User: A single phenylalanine is the only aromatic residue at this site on DNA polymerase sliding clamp 1 (pcn1) from Pyrobaculum aerophilum. The binder is an antibody Fv.

Target: MAKQVLTYIDAKEFAYIIDSISVLVEEANFLIRNDGLYLRALDVSRTAMVDLAIPKESFEEFPEVEELRFGLNFKELKKLLRRVKKGDKISMEFEEGRVRIKLIGKSVRSIVVPSIEVVGEELPTPKVVYTAMVKAASDVLATAVKDADAVADEVKFEASEEALIISASSDKGEVEVKLDKNSELVYEFDVKEPASARFSLEYLVDITSKTSKISDIVTIELATAKPIYLSFDIPAGGKISYFIAPRVE

Starting binder: VH: QVQLQQSGPGLVKPSQTLSLTCAISGDSVSSNSAAWNWIRQSPSRGLEWLGRTYYRSKWYNDYAESVKSRITINPDTSKNQFSLQLNSVTPEDTAVYYCARDEGSQATMEDYFGTGAFDIWGQGTMVTVSS VL: DIQMTQSPSSLSASVGDRVTITCRTSQSISSYLNWYQQKPGKAPKLLIYAASSLQSGVPSRFSGSGSGTDFTLTISSLQPEDFATYYCQQSYTFGQGTKVEIK

Backbone model:
Amino acid sequence: MAKQVLTYIDAKEFAYIIDSISVLVEEANFLIRNDGLYLRALDVSRTAMVDLAIPKESFEEFPEVEELRFGLNFKELKKLLRRVKKGDKISMEFEEGRVRIKLIGKSVRSIVVPSIEVVGEELPTPKVVYTAMVKAASDVLATAVKDADAVADEVKFEASEEALIISASSDKGEVEVKLDKNSELVYEFDVKEPASARFSLEYLVDITSKTSKISDIVTIELATAKPIYLSFDIPAGGKISYFIAPRVE
Amino acid sequence: QVQLQQSGPGLVKPSQTLSLTCAISGDSVSSNSAAWNWIRQSPSRGLEWLGRTYYRSKWYNDYAESVKSRITINPDTSKNQFSLQLNSVTPEDTAVYYCARDEGSQATMEDYFGTGAFDIWGQGTMVTVSS
Amino acid sequence: DIQMTQSPSSLSASVGDRVTITCRTSQSISSYLNWYQQKPGKAPKLLIYAASSLQSGVPSRFSGSGSGTDFTLTISSLQPEDFATYYCQQSYTFGQGTKVEIK
Repeated sequence: MAKQVLTYIDAKEFAYIIDSISVLVEEANFLIRNDGLYLRALDVSRTAMVDLAIPKESFEEFPEVEELRFGLNFKELKKLLRRVKKGDKISMEFEEGRVRIKLIGKSVRSIVVPSIEVVGEELPTPKVVYTAMVKAASDVLATAVKDADAVADEVKFEASEEALIISASSDKGEVEVKLDKNSELVYEFDVKEPASARFSLEYLVDITSKTSKISDIVTIELATAKPIYLSFDIPAGGKISYFIAPRVE
Repeated sequence: QVQLQQSGPGLVKPSQTLSLTCAISGDSVSSNSAAWNWIRQSPSRGLEWLGRTYYRSKWYNDYAESVKSRITINPDTSKNQFSLQLNSVTPEDTAVYYCARDEGSQATMEDYFGTGAFDIWGQGTMVTVSS
Repeated sequence: DIQMTQSPSSLSASVGDRVTITCRTSQSISSYLNWYQQKPGKAPKLLIYAASSLQSGVPSRFSGSGSGTDFTLTISSLQPEDFATYYCQQSYTFGQGTKVEIK
């Protein structure tokens, strides 16, 4: 039986990726193809989607397979990953019905977890034509959504030719964060058509908090009353991204 | 039982505007769970999706890139119908035109997967673009 | 953009035959694939949605299967009323059609 082993050089970065995925789901399928590692999952209410793509070039070892699919429960995996130290590598060896996970540092620590069956269809890419794109410091977005969460359960994103405005309002107060296109915290700003939409804060605080540990830059894409697209480049290569459906009346 | 009834002229001269109407019975054009589509069929192109209109707290349109600069789809809530206007037609626009419903889930990502199955179709309208 | 290719383009079969039509997509995007039947002079009729789910009112001799890039429509025992052209659809893209003729 040919060994099917995946090794990622930065175990801590991998742990942040797992934390970020687990905001939406407790378990999901990973898909290994000949060119990379993939994951797509919807939360229970089917209002938010996480999309992970890491090319095979980002791995120190990568399986030679046409396709390998395995499901993991993230609660148990996260317990192991809390013990990751700087400089550790992580490897996963795929066996029948289980995955052997190793943290490789000064010593090698390993556990075996079951490969679980996660029922679900492959999810398509959302069909949205975005009219506004902003690249900004990821901690600025994280702070803005956290401020919004303090006063409301939903947040409004408004992109104009001059700025992105993130706002929330309730009986408890109002919050407005303005990201002017010329701010030193805005790295790219491309608004072909103004866009406005409202989103639940249910996931946004945790998404932005977890992903800011992966990337200092967030790409935000908007279109009026369409899902918001948030993407974060992974330093070792690849991308983790999110779609969140807009609030409707 | 939902039914779609199409109307409009079958002959349009080149450079003019093709206009068709689809009347809805048994459902509402402003349904939160439906989208209202135009699809055409010709021997050279087969079945080709053109665009849709739908209501999710306000009105939205999605159009195929191939016709985006020439197409308009409008709802009419008072008559419970929706229309197709295709400007500057050429003989390549000769086809049978269908209106069709797809059902989505309100406020979920599934509305955006393009996974809708077209479960109810109009009877079709043959439109010839010729001088 | 997805390219969709149906095989065969046409076939002839006898009543009672098992008929298999395939649809191949250029990319593995979704298992959300739909199948339609169209008779001459009529609009398409939805048969199968989401690759394998049978639309209400469609006879159980029709079934769908597949995932990734390869999808199949099967008619387990062909009937005279099944003479038609069959189309697959994923996203906003349709296959070119498969014409089924009954001997």

How should I read the results?

Model: Structures and outcomes alike are computed, and would need experiments to confirm them. HC and LC mark the binder's heavy and light chains, each numbered sequentially. Every trial edits the best design so far, the incumbent, and is compared with it.

User: I need a binder at least as good as the start. Does serine in place of HC Thr108, with leucine in place of HC Met109, clear that bar?

Model: Yes, it is predicted to roughly match it. Neither design can be placed reliably on the target, so there are no contacts to compare. The start remains the incumbent.

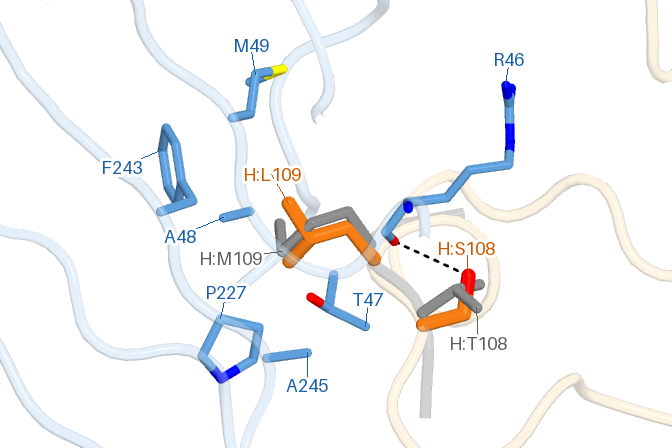
HC Ser108 and Leu109 in orange, the old side chains in gray, and target residues including Arg46, Met49 and Phe243 in blue. The close-ups each come from a single predicted structure, whose polar contacts are dashed; some don't hold up in repeat predictions, and the text doesn't count them.

User: Any binding benefit from valine in place of HC Ala107 and serine in place of HC Thr108?

Model: No predicted benefit, no harm. Adding bulk at one position and trimming its neighbour leaves the binding mode unresolved. Neither edit is kept.

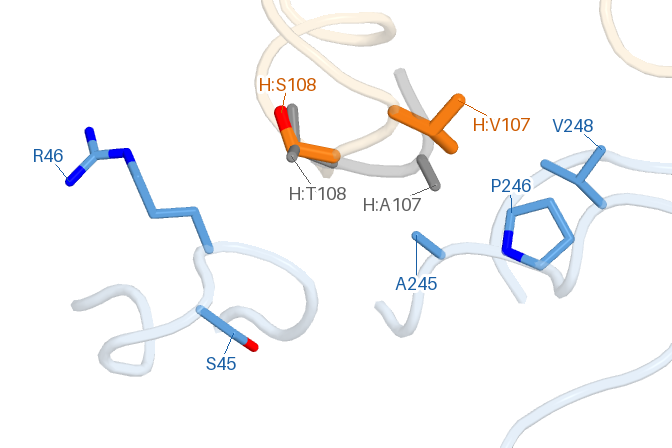
HC Val107 and Ser108, with target Arg46, Pro246 and Val248.

User: Gain, loss or no change from serine in place of HC Thr108 and alanine in place of HC Glu110?

Model: No real change is predicted, so the incumbent stays. A negative charge is gone, but the placement is still too uncertain to interpret.

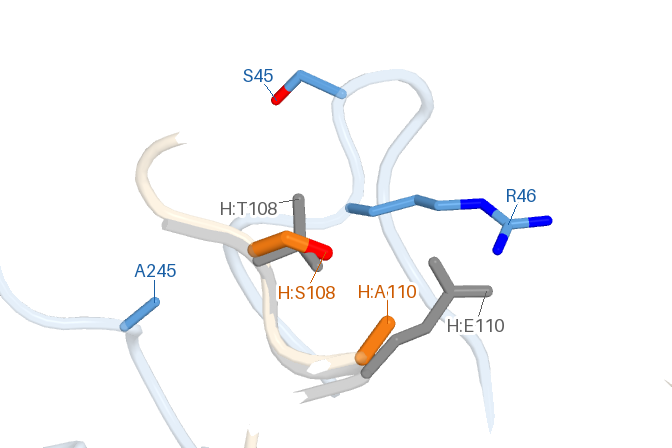
HC Ser108 and Ala110, with target Ser45 and Arg46.

User: Does serine in place of HC Thr108, with tryptophan in place of HC Tyr112, at least equal the incumbent?

Model: Yes, it is modelled as about equal. The larger ring brings no definite binding mode, and both edits are dropped.

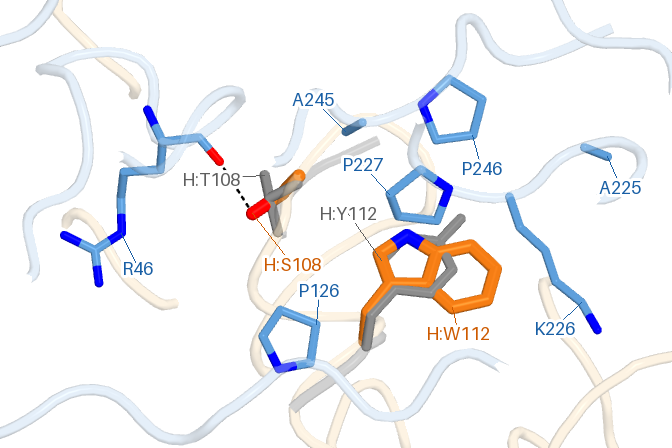
HC Ser108 and Trp112, with target Arg46, Pro126 and Pro227.

User: Any benefit from serine in place of HC Thr108, aspartate in place of HC Gly114 and serine in place of HC Thr115?

Model: Neither benefit nor harm is expected. Replacing glycine usually restricts a loop, but this binder still finds no clear position. The start stands.

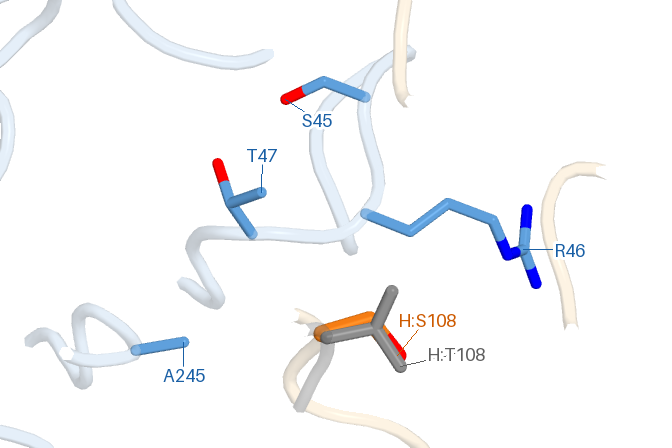
HC Ser108, with target Arg46 and Thr47.

User: Gain, loss or no change from serine in place of HC Thr108 and tyrosine in place of LC Ala50?

Model: A slight predicted gain. The binder now has a defined placement, with HC Ser108, in CDR-H3, hydrogen bonding to the backbone of target Arg46. LC Tyr50, in CDR-L2, makes no consistent contact. The serine also appears in the earlier neutral trials, so the contacts don't establish which edit matters. Both carry forward.

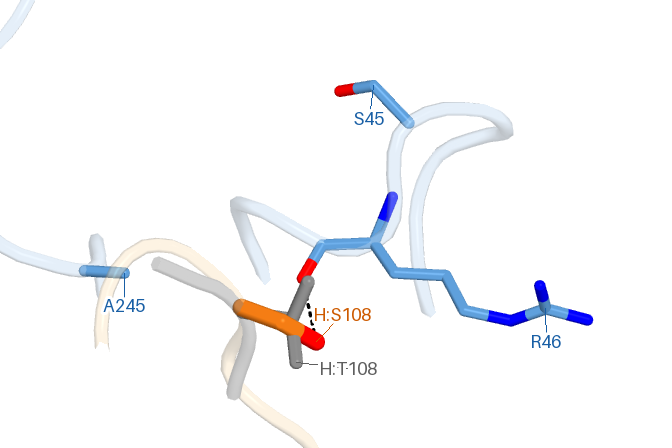
HC Ser108, with target Ser45, Arg46 and Ala245.

User: Does alanine in place of LC Tyr50, with tryptophan in place of LC Tyr92, clear the new bar?

Model: No, it is predicted to fall short. Neither tyrosine steadily contacts the target, yet the placement becomes unreliable. The contacts don't explain this loss, and both tyrosines stay.

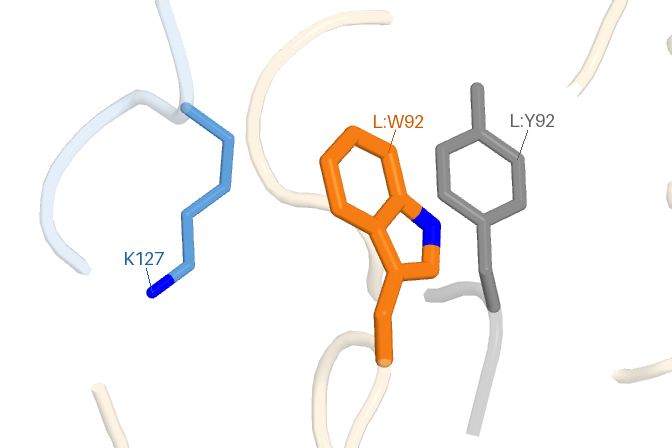
LC Trp92, with target Lys127.

User: Any benefit from arginine in place of HC Ala107 and alanine in place of LC Tyr50?

Model: No computed benefit, and no harm overall. HC Ala107 only grazes target Arg46, Thr47, Ala245, Pro246 and Val248. The variant has no dependable placement, so the arginine's role is unknown. The incumbent holds.

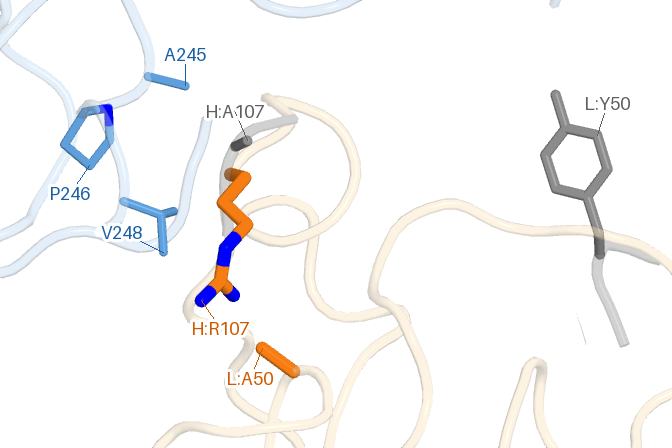
HC Arg107 and LC Ala50, with target Pro246 and Val248.

User: Gain, loss or no change from proline in place of HC Ala107 and alanine in place of LC Tyr50?

Model: A predicted loss, with no clear binding mode, so neither is kept. This variant differs from the previous one only at HC position 107, which suggests that proline suits it less than arginine. Its constrained backbone or missing amide hydrogen may be why.

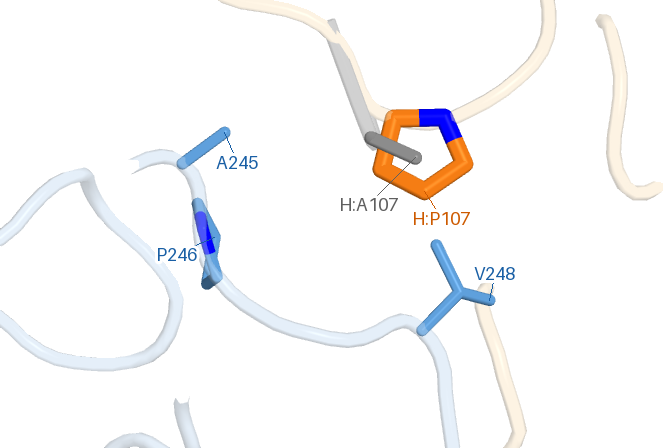
HC Pro107, with target Ala245, Pro246 and Val248.

User: Take glutamate in place of HC Tyr54, methionine in place of HC Ser57 and glutamate in place of HC Ala107. Does that clear the bar?

Model: Yes, and it is predicted to surpass it by far. Where alanine only grazes the target, HC Glu107 packs against Arg247 and Val248, forming a salt bridge with the first and a hydrogen bond to the backbone of the second. In CDR-H2, HC Met57 rests against target Glu249, which the shorter serine hardly reaches. HC Glu54 gives up tyrosine's hydrogen bond to target Lys226 and has no steady partner.

Elsewhere, HC Arg56, HC Tyr112 and LC Ser30 gain packing with target Val248, Pro126 and Pro124 respectively, while LC Ser91 loses its hydrogen bond to target Lys127. Charge pairing and broader packing plausibly help, though no edit is isolated. All three enter the incumbent.

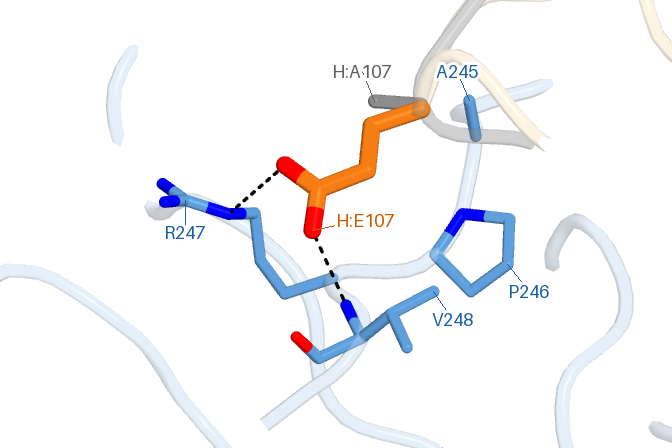
HC Glu107, with target Arg247 and Val248.

User: Any benefit from histidine in place of HC Tyr60?

Model: None predicted, and no harm. Tyrosine lies against target Ala225, while the smaller histidine makes no lasting contact, and HC Glu107 stops packing against target Arg247. New packing may compensate: HC Met57, HC Ser108 and LC Ser67 meet target Val248, Arg46 and Glu121 respectively. Tyrosine stays.

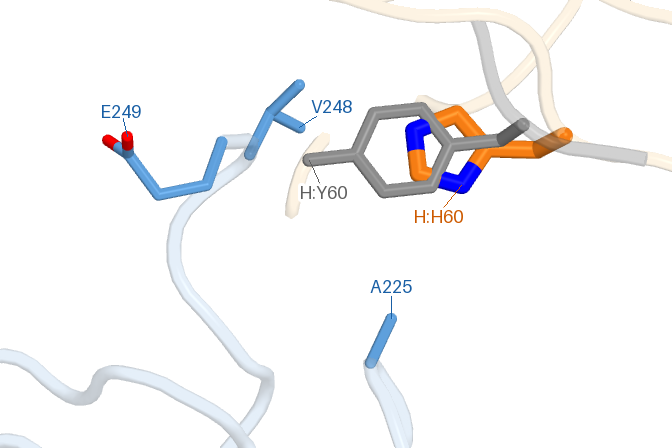
HC His60, with target Ala225, Val248 and Glu249.

User: Gain, loss or no change from proline in place of HC Gln106 and alanine in place of HC Glu107?

Model: A large predicted gain. HC Pro106 packs against target Val248, whereas glutamine has no steady contact. HC Ala107 surrenders the salt bridge and backbone hydrogen bond, keeping only light contacts.

CDR-H2 also changes partners. HC Glu54 gains a salt bridge with target Lys226, and HC Met57 moves from target Glu249 to Thr224 and Ala225. HC Arg56 and Tyr60 lose their packing with target Val248 and Ala225 respectively. Proline may stiffen CDR-H3 while offering a nonpolar ring to the valine, but the two edits can't be separated. Both carry forward.

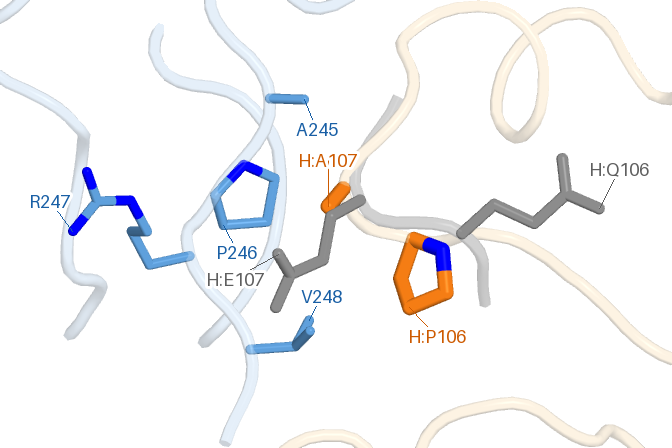
HC Pro106 and Ala107, with target Arg247 and Val248.

User: Consider tyrosine in place of HC Glu54, serine in place of HC Met57 and alanine in place of LC Tyr50. Is that at least as good?

Model: Probably not, as the prediction leans toward a loss. The salt bridge to target Lys226 becomes a hydrogen bond, and HC Ser57 only brushes target Thr224, Ala225 and Glu249. LC position 50 has no steady contact either way. HC Tyr112 and LC Ser30 gain packing with target Lys226 and Pro124 respectively, perhaps too little to offset the thinner CDR-H2 contacts. The incumbent stays.

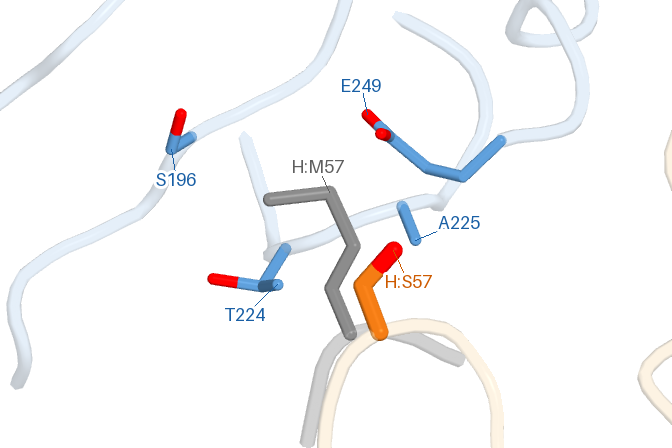
HC Ser57, with target Thr224, Ala225 and Glu249.

User: Any benefit from aspartate in place of HC Arg56?

Model: None. It's a large predicted liability. Arginine only skims target Thr224 and Ala225, yet with aspartate the binder can no longer be placed reliably. Such light contacts don't explain the loss. Reversing the charge might disturb CDR-H2 or repel target Glu193 and Glu249. Arginine stays.

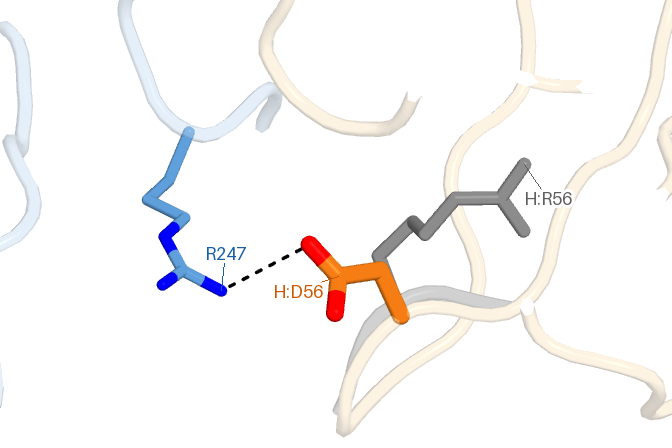
HC Asp56 and target Arg247, with the old binder laid onto the new pose.

User: Which design is best overall?

Model: The best predicted design is: VH: QVQLQQSGPGLVKPSQTLSLTCAISGDSVSSNSAAWNWIRQSPSRGLEWLGRTEYRMKWYNDYAESVKSRITINPDTSKNQFSLQLNSVTPEDTAVYYCARDEGSPASMEDYFGTGAFDIWGQGTMVTVSS VL: DIQMTQSPSSLSASVGDRVTITCRTSQSISSYLNWYQQKPGKAPKLLIYYASSLQSGVPSRFSGSGSGTDFTLTISSLQPEDFATYYCQQSYTFGQGTKVEIK

It carries HC Glu54, Met57, Pro106 and Ser108, plus LC Tyr50. It is predicted to be far better than the start, with a confidently modelled interface.

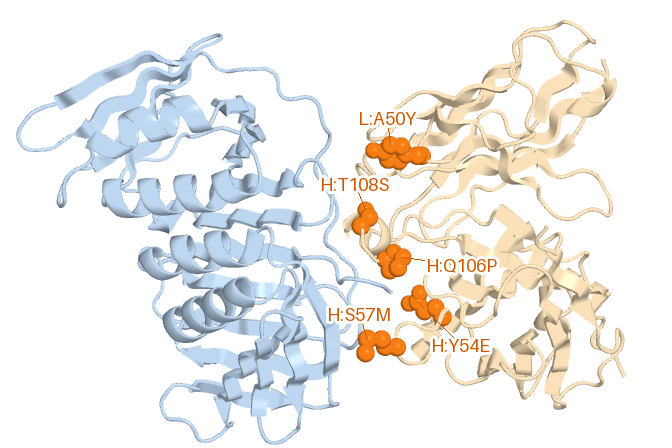
The final complex, with the target pale blue, the binder pale orange and side chains that differ from the start as orange spheres.

User: What does this target want from a binder?

Model: The predictions favor a hydrophobic centre supplied by CDR-H3. HC Met109 fits a flexible nonpolar chain among target residues including Leu42, Pro227, Phe243 and Ile244. The aromatic HC Phe113 covers target Leu42, Met49, Leu123, Pro124 and Pro126, while HC Tyr112 meets target Val128, Pro227 and Pro246. Backbone hydrogen bonds tie HC Met109 and Tyr112 to target Arg46 and Lys127 respectively.

Around that centre they favor complementary charges: HC Glu110 with target Arg46, HC Glu54 with target Lys226, and HC Lys58 with target Glu193. Further packing comes from HC Pro106 at target Val248, HC Met57 at target Thr224 and Ala225, and LC Tyr32 at target Pro124. HC Tyr60 hydrogen bonds to the backbone of target Thr224, and LC Ser91 to target Lys127. Most of these roles rest on modelled contacts rather than isolated edits.

At HC position 107, alanine suffices beside HC Pro106. The predictions disfavor proline at HC position 107 or tryptophan at LC position 92, at least alongside LC Ala50. Above all, they favor keeping HC Arg56 and avoiding aspartate there, however slight the arginine's contacts look.